Scientist: A loop tyrosine stands out at this site, offering both an aromatic ring and a hydroxyl. It belongs to a phosphoesterase from Candidatus Egerieicola, possibly one domain of it.

The target is: MTEIVVFSDTHGRYDLVKKLVERHEKTAKLFLFCGDGYPQIQTLLTYHPNLPIRCVRGNCDPFECTWPVEDLVEVDGVKIFFTHGHAYQVGYGLEELEQTARDLGASIACYGHTHVRLEEYRQGLYLFNPGSVGRSRMGKNSYGVLELSDAGIFTRICDL

The starting antibody Fv is: VH: EVQLQQSGPELVKPGASVKISCKASGYTFSKFLINWVKQSPEKSLEWIGEMFPKRLKVTYNQNFKAKATLTVDQSSSTAYMQLKSLTSEDSAVYYCARAPPDMNEIDEDSEVVWGTGTTVTVSS VL: DIQMTQSPASLSASVGATVTITCRTSENIEINLAWYQQRQGKSPQLLVYAASRLADGVPSRFSGSGSGTQYSLKINSLQSEDVARYYCQHYDIFSSTFGGGTQLEIK

Backbone model:
Amino acid sequence: MTEIVVFSDTHGRYDLVKKLVERHEKTAKLFLFCGDGYPQIQTLLTYHPNLPIRCVRGNCDPFECTWPVEDLVEVDGVKIFFTHGHAYQVGYGLEELEQTARDLGASIACYGHTHVRLEEYRQGLYLFNPGSVGRSRMGKNSYGVLELSDAGIFTRICDL
Amino acid sequence: EVQLQQSGPELVKPGASVKISCKASGYTFSKFLINWVKQSPEKSLEWIGEMFPKRLKVTYNQNFKAKATLTVDQSSSTAYMQLKSLTSEDSAVYYCARAPPDMNEIDEDSEVVWGTGTTVTVSS
Amino acid sequence: DIQMTQSPASLSASVGATVTITCRTSENIEINLAWYQQRQGKSPQLLVYAASRLADGVPSRFSGSGSGTQYSLKINSLQSEDVARYYCQHYDIFSSTFGGGTQLEIK
């Protein structure tokens, strides 16, 4: 069983980034950051320089942020597409995100931007929004966990 | 040239409804948001809501949800706002405005453009 | 909801001067701030978006800056055509809020 932590939209709350990372740093194979939190990730990497993390740029990230708009990773044969989502207009529907993920052969598409958690399965594709670490618009602040095993893909959203 | 031509001024009685039109030209209508904004006589601006014609998705300011209804006619590239149950507090200039879905990714072809404005006067 | 406090409410300055208008927000809005110019009897026009990016066709004497909860619009080498009302705007995919506006006059 392989654990991947997915989080997004920190909006100044380094304290909550620290909390989620400390919960998972000894068990997670990889952290995926879906954007809008460049300053908090810079701080995180000062204290955790070897953290296995991949980051994409959100629409609120400063222009000096050099992260790509989107990325595709493969873990245990599972392709995971992740992006902040602003480039795919996810606030207005998931159709473009879904199509792009399918075109790339992804089994999981992770996004942020809306600050609203989502776990959804559509015809072989998991759509996953971990919610906002810093400014949730639905319930508590949150992050996500992906668990990959021979039994398949399991997703969950964790309160902060 | 991107233009949003709004319908002319309206003088209406309290309790009536009005429907303001916003005819878009010079761009692909379905690809951009249409926002509606109220400008009071005191010159304050209030966002009323937005319509995304591509998805027929409407989002309202909660303060206007019972007051305004936003619609579009895609074939004529025209957005509409209906205001109902008018009172003197609704007397204002109303603007439509084209905006890209992501305001932080503007280029020369996706700039914000405001309509010509429609004055609504609710008589006593 | 995010509250926007724009200051000053009015200002008067000579041609050639440098003026600064400020906008304070009740919470961190990062770069999601725009500035608009509205000349007398006209519709607003976008000057600045993403806090610091000039809209196409806007003269370089205009500049935006700020992050977090405090933002500024600066006009260098003020010209008579800059007489207008100026507004800041917070935007996101959920809502939009405008500042109260600043009336700029030439003395």

Colleague: That is the target's Tyr92. Numbering runs sequentially along each chain; binder residues are marked heavy or light, and unmarked ones are the target's. Every structure and binding change here is a model's prediction, not an observation.

Scientist: Is heavy phenylalanine 52 to tryptophan, with light isoleucine 31 to threonine, an upgrade?

Colleague: No, a large predicted downgrade. Heavy Phe52 in CDR-H2 rests against Gln89 and Tyr92, and light Ile31 in CDR-L1 against Cys60. The mutant has no reliable pose, so neither mutation can be singled out.

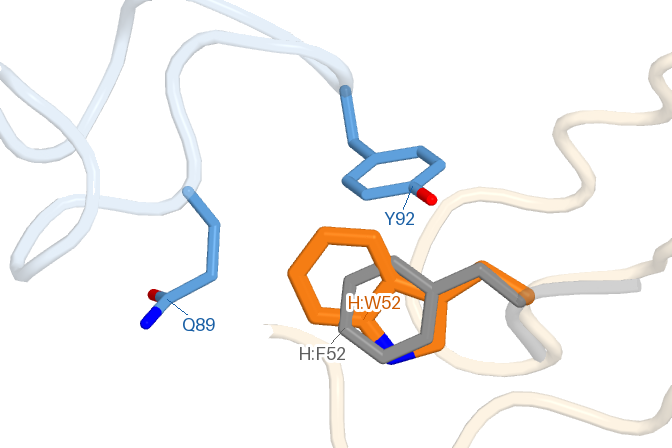
Heavy phenylalanine 52 to tryptophan near Gln89 and Tyr92, with the old side chain gray, the new orange and target residues blue. Throughout, dashed lines are the polar contacts of just the one model drawn; the text goes by what most predictions agree on, which may be fewer bonds.

Scientist: Is light isoleucine 31 to leucine, with light isoleucine 93 to tryptophan, worth it?

Colleague: Probably not; predicted binding falls sharply. The isoleucines cover Cys60 and, from CDR-L3, His113 and Thr114. Their replacements may fit poorly, but the pose is too uncertain to tell.

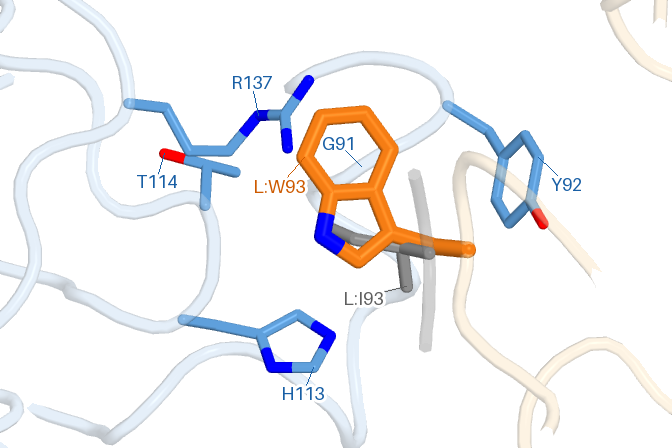
Light isoleucine 93 to tryptophan near Tyr92, His113 and Thr114.

Scientist: What's the verdict on light glutamate 30 to arginine, with light asparagine 32 to leucine?

Colleague: Unfavourable, with much weaker predicted binding. Light Glu30 hydrogen-bonds to His11 and salt-bridges to Arg135, while light Asn32 only grazes Asn59 and Cys60. Arginine might repel Arg135, though no dependable pose emerges to support that.

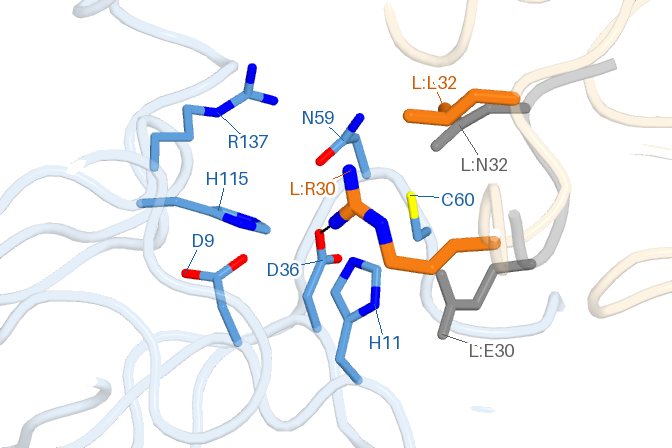
Light glutamate 30 to arginine and asparagine 32 to leucine near His11, Asn59 and Cys60.

Scientist: Does light serine 52 to threonine improve things?

Colleague: No, it's a predicted sidegrade. Neither residue at this CDR-L2 position holds a steady target contact, so the starting sequence remains the working design.

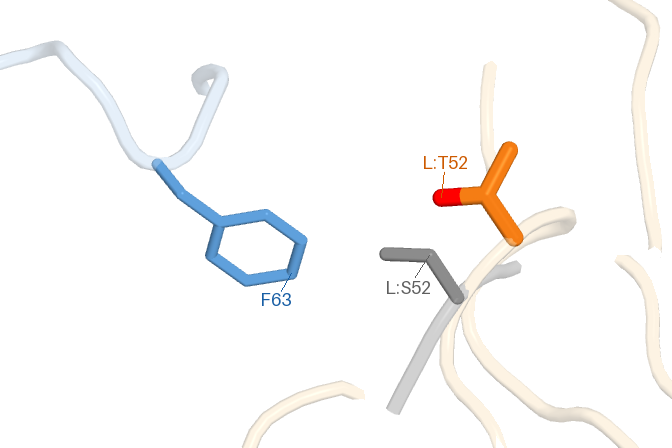
Light serine 52 to threonine, shown with Phe63.

Scientist: Is heavy glutamate 50 to tyrosine worthwhile?

Colleague: Probably, yes; a gain is predicted, and it joins the working design. This CDR-H2 position gives up its hydrogen bond to Tyr92 but still packs there, and heavy Pro101 adds packing and a backbone hydrogen bond to Tyr92. Although two polar contacts elsewhere disappear, an uncharged neighbour seems to suit that ring.

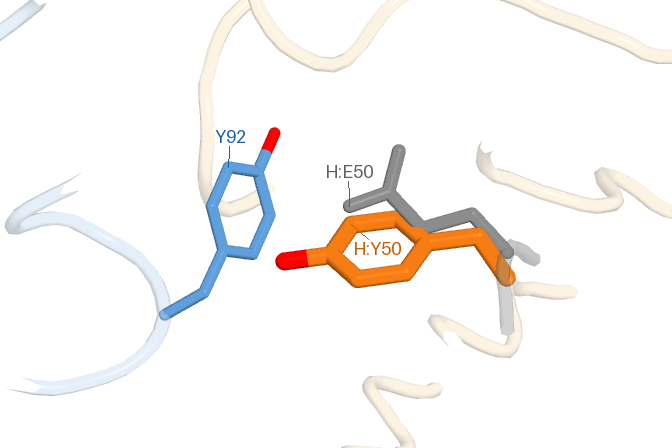
Heavy glutamate 50 to tyrosine beside Tyr92.

Scientist: How does heavy aspartate 102 to glutamate fare?

Colleague: Favourably: predicted binding improves, and it carries forward. Both acids pack against and hydrogen-bond to Asn59. The extra methylene may let CDR-H3 settle differently, since heavy Glu105 gains a hydrogen bond to His86. Heavy Arg55 meanwhile trades two bonds to the target backbone for packing on Glu95.

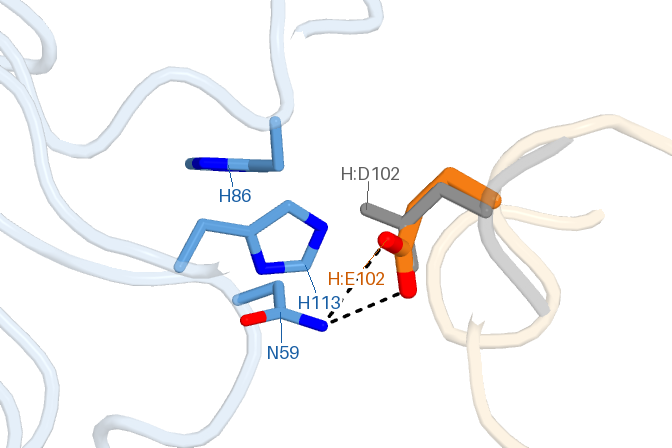
Heavy aspartate 102 to glutamate near Asn59, His86 and His113.

Scientist: Is heavy proline 101 to valine an upgrade?

Colleague: More of a sidegrade in the model, so proline stays. Both pack against Gln89 and Tyr92. Valine loses the backbone hydrogen bond to Tyr92, which suggests that bond contributes little.

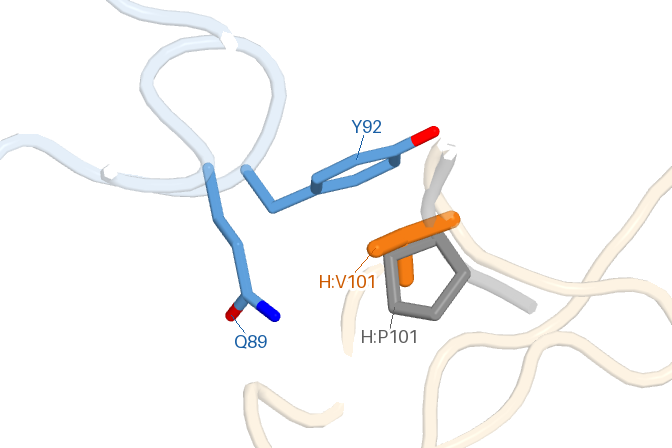
Heavy proline 101 to valine beside Gln89 and Tyr92.

Scientist: Would light aspartate 92 to glutamate, with light isoleucine 93 to methionine, pay off?

Colleague: Probably not; binding is predicted to fall. The acid still pairs with Arg137, and methionine still covers Gly91, His113 and Thr114. Heavy Arg55 stops packing on Glu95, but the contacts hardly explain this drop.

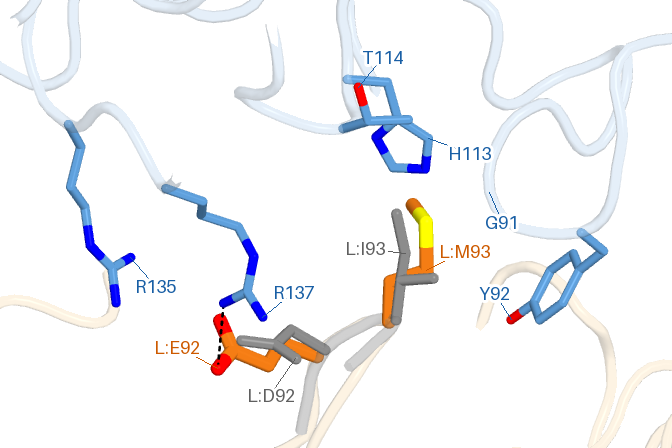
Light aspartate 92 to glutamate and isoleucine 93 to methionine near His113, Thr114 and Arg137.

Scientist: Your verdict on heavy leucine 33 to lysine, with light aspartate 92 to serine?

Colleague: Unfavourable, with weaker predicted binding. In CDR-H1, lysine keeps leucine's packing on Tyr92 and adds a hydrogen bond. Serine drops the Arg137 salt bridge, and heavy Glu102 moves from Asn59 to His113. Either the lost bridge or a charge against the ring could be costly.

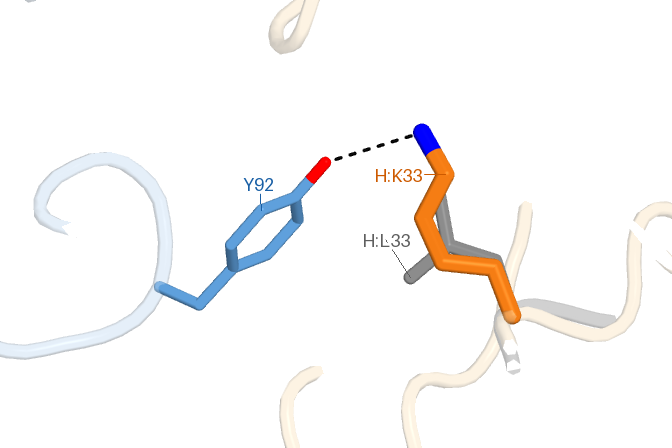
Heavy leucine 33 to lysine beside Tyr92.

Scientist: Is light isoleucine 93 to leucine a step up?

Colleague: No, a step sideways by prediction, and it isn't kept. Leucine retains Gly91, His113 and Thr114 and reaches Tyr92, while light Phe94 loses Thr114. This patch apparently accepts either isomer.

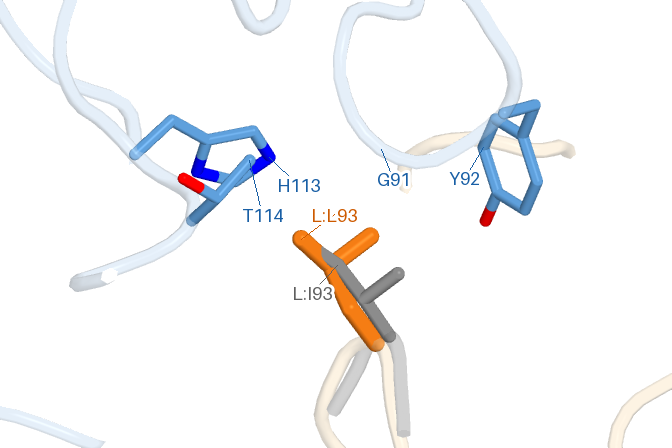
Light isoleucine 93 to leucine near Gly91, Tyr92, His113 and Thr114.

Scientist: Is light asparagine 32 to methionine, with light aspartate 92 to tryptophan, worth having?

Colleague: Probably not; a large loss is predicted. Methionine now packs on Cys60, and tryptophan spreads over His11, Cys60, His115 and Arg135, but the Arg137 salt bridge goes. Greasy bulk may be a poor substitute for charge pairing on this polar surface.

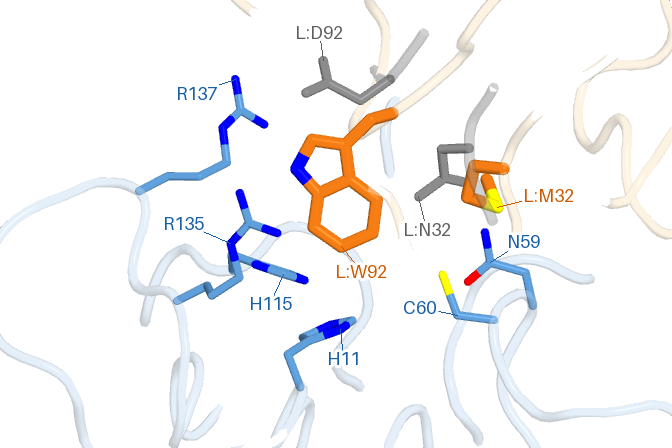
Light asparagine 32 to methionine and aspartate 92 to tryptophan near His11, Cys60, Arg135 and Arg137.

Scientist: What about heavy leucine 33 to phenylalanine?

Colleague: Unfavourable, with far weaker modelled binding. Phenylalanine still meets Tyr92, but heavy Pro101 loses its contacts with that residue. The larger ring may crowd the space around the tyrosine.

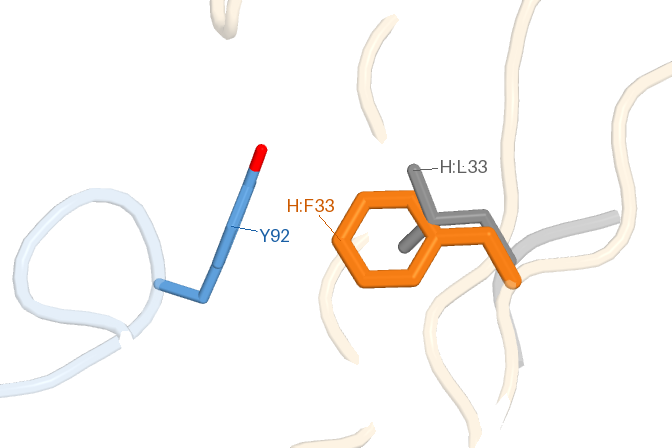
Heavy leucine 33 to phenylalanine beside Tyr92.

Scientist: Is light isoleucine 31 to leucine an upgrade on its own?

Colleague: No, a large predicted downgrade. Leucine loses Cys60, and the heavy chain's hydrogen bonds to Asn59 and His86 go too, despite new ones elsewhere. Side-chain shape seems critical here, and this mutation could account for the earlier result with light Trp93.

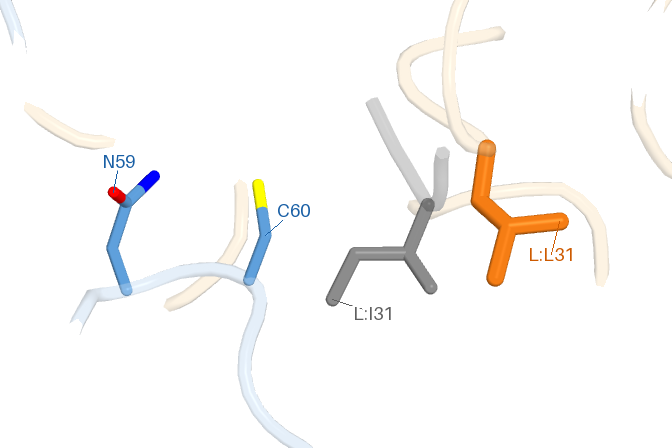
Light isoleucine 31 to leucine near Asn59 and Cys60.

Scientist: Is light phenylalanine 94 to serine worth it?

Colleague: Probably not; binding is expected to weaken. The CDR-L3 ring lies against Thr114 and Arg137, whereas serine only brushes Arg137. It is presumably too small to cover that surface.

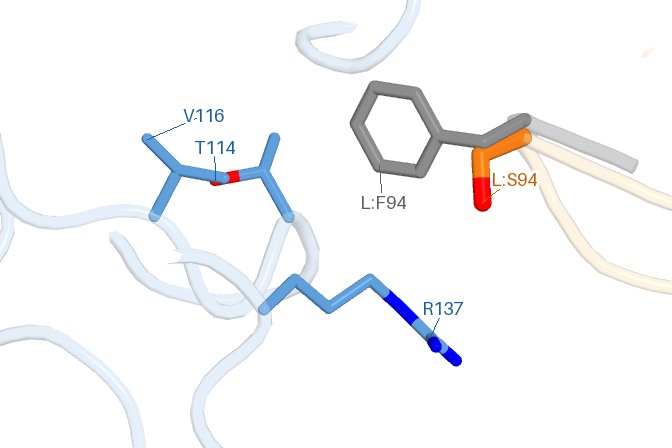
Light phenylalanine 94 to serine near Thr114, Val116 and Arg137.

Scientist: And the verdict on heavy asparagine 104 to aspartate?

Colleague: Unfavourable; predicted binding drops. The CDR-H3 asparagine hydrogen-bonds to the backbone of Asn59, probably as a donor, a role charged aspartate cannot fill. Heavy Glu102 also shifts from Asn59 to His113, and heavy Glu105 loses its bond to His86.

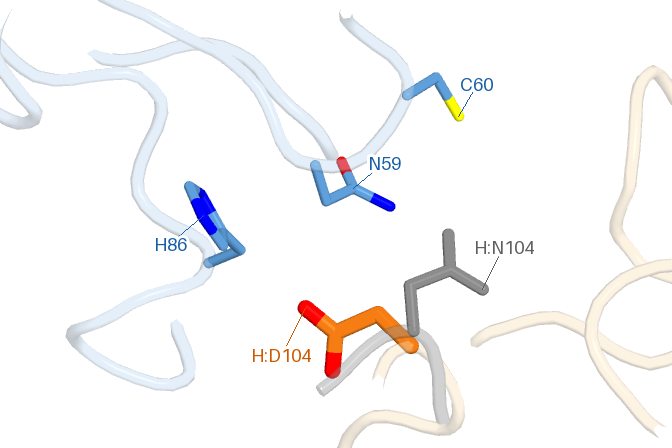
Heavy asparagine 104 to aspartate near Asn59, Cys60 and His86.

Scientist: Is heavy tyrosine 50 to methionine, with light glutamate 30 to aspartate, an upgrade?

Colleague: Yes, a predicted upgrade, and both are kept. Methionine still packs on Tyr92, though heavy Pro101 loses its hydrogen bond there. In the working design, light Glu30 only packs on His11 and Cys60; aspartate restores the His11 hydrogen bond and Arg135 salt bridge. The shorter acid may align better, but neither mutation is isolated.

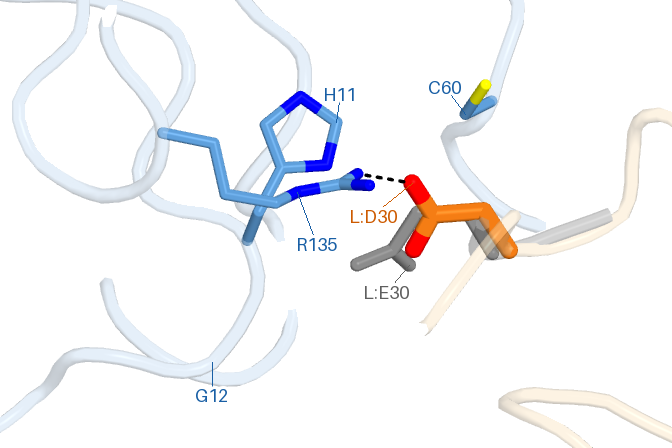
Light glutamate 30 to aspartate near His11, Cys60 and Arg135.

Scientist: Which design comes out best?

Colleague: That one, with heavy Met50, heavy Glu102 and light Asp30. It is predicted to bind far better than the start, with a confidently modelled interface.

Its sequence is: VH: EVQLQQSGPELVKPGASVKISCKASGYTFSKFLINWVKQSPEKSLEWIGMMFPKRLKVTYNQNFKAKATLTVDQSSSTAYMQLKSLTSEDSAVYYCARAPPEMNEIDEDSEVVWGTGTTVTVSS VL: DIQMTQSPASLSASVGATVTITCRTSENIDINLAWYQQRQGKSPQLLVYAASRLADGVPSRFSGSGSGTQYSLKINSLQSEDVARYYCQHYDIFSSTFGGGTQLEIK

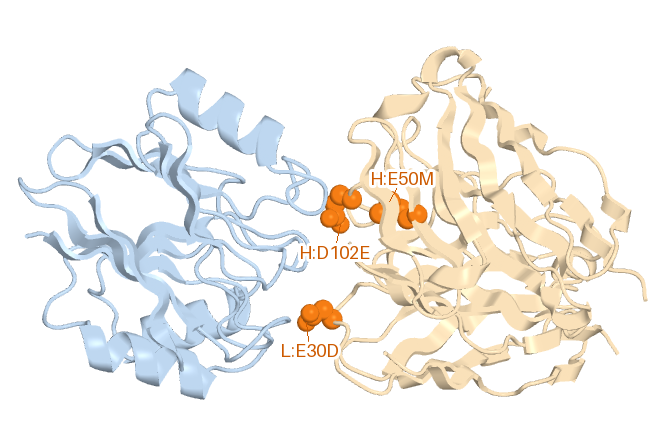
The whole final complex, with the target pale blue, the binder pale orange and side chains that differ from the start as orange spheres.

Scientist: So what does this target want from a binder?

Colleague: The predictions favour uncharged packing around Tyr92, from heavy Leu33, Met50, Phe52 and Pro101. They pair acids at light 30 and 92 with Arg135 and Arg137, while heavy Lys54 and Arg55, never varied, meet the helical Glu95 and Glu96. Asn59 suits a glutamate at heavy 102 and an amide at heavy 104. Cys60 suits light Ile31, His113 and Thr114 take isoleucine or leucine at light 93, and Arg137 prefers the ring of light Phe94.

They argue against an aromatic at heavy 33, leucine at light 31, serine at light 94 and aspartate at heavy 104. Removing either light-chain acid also looks risky, though that evidence comes only from paired mutations.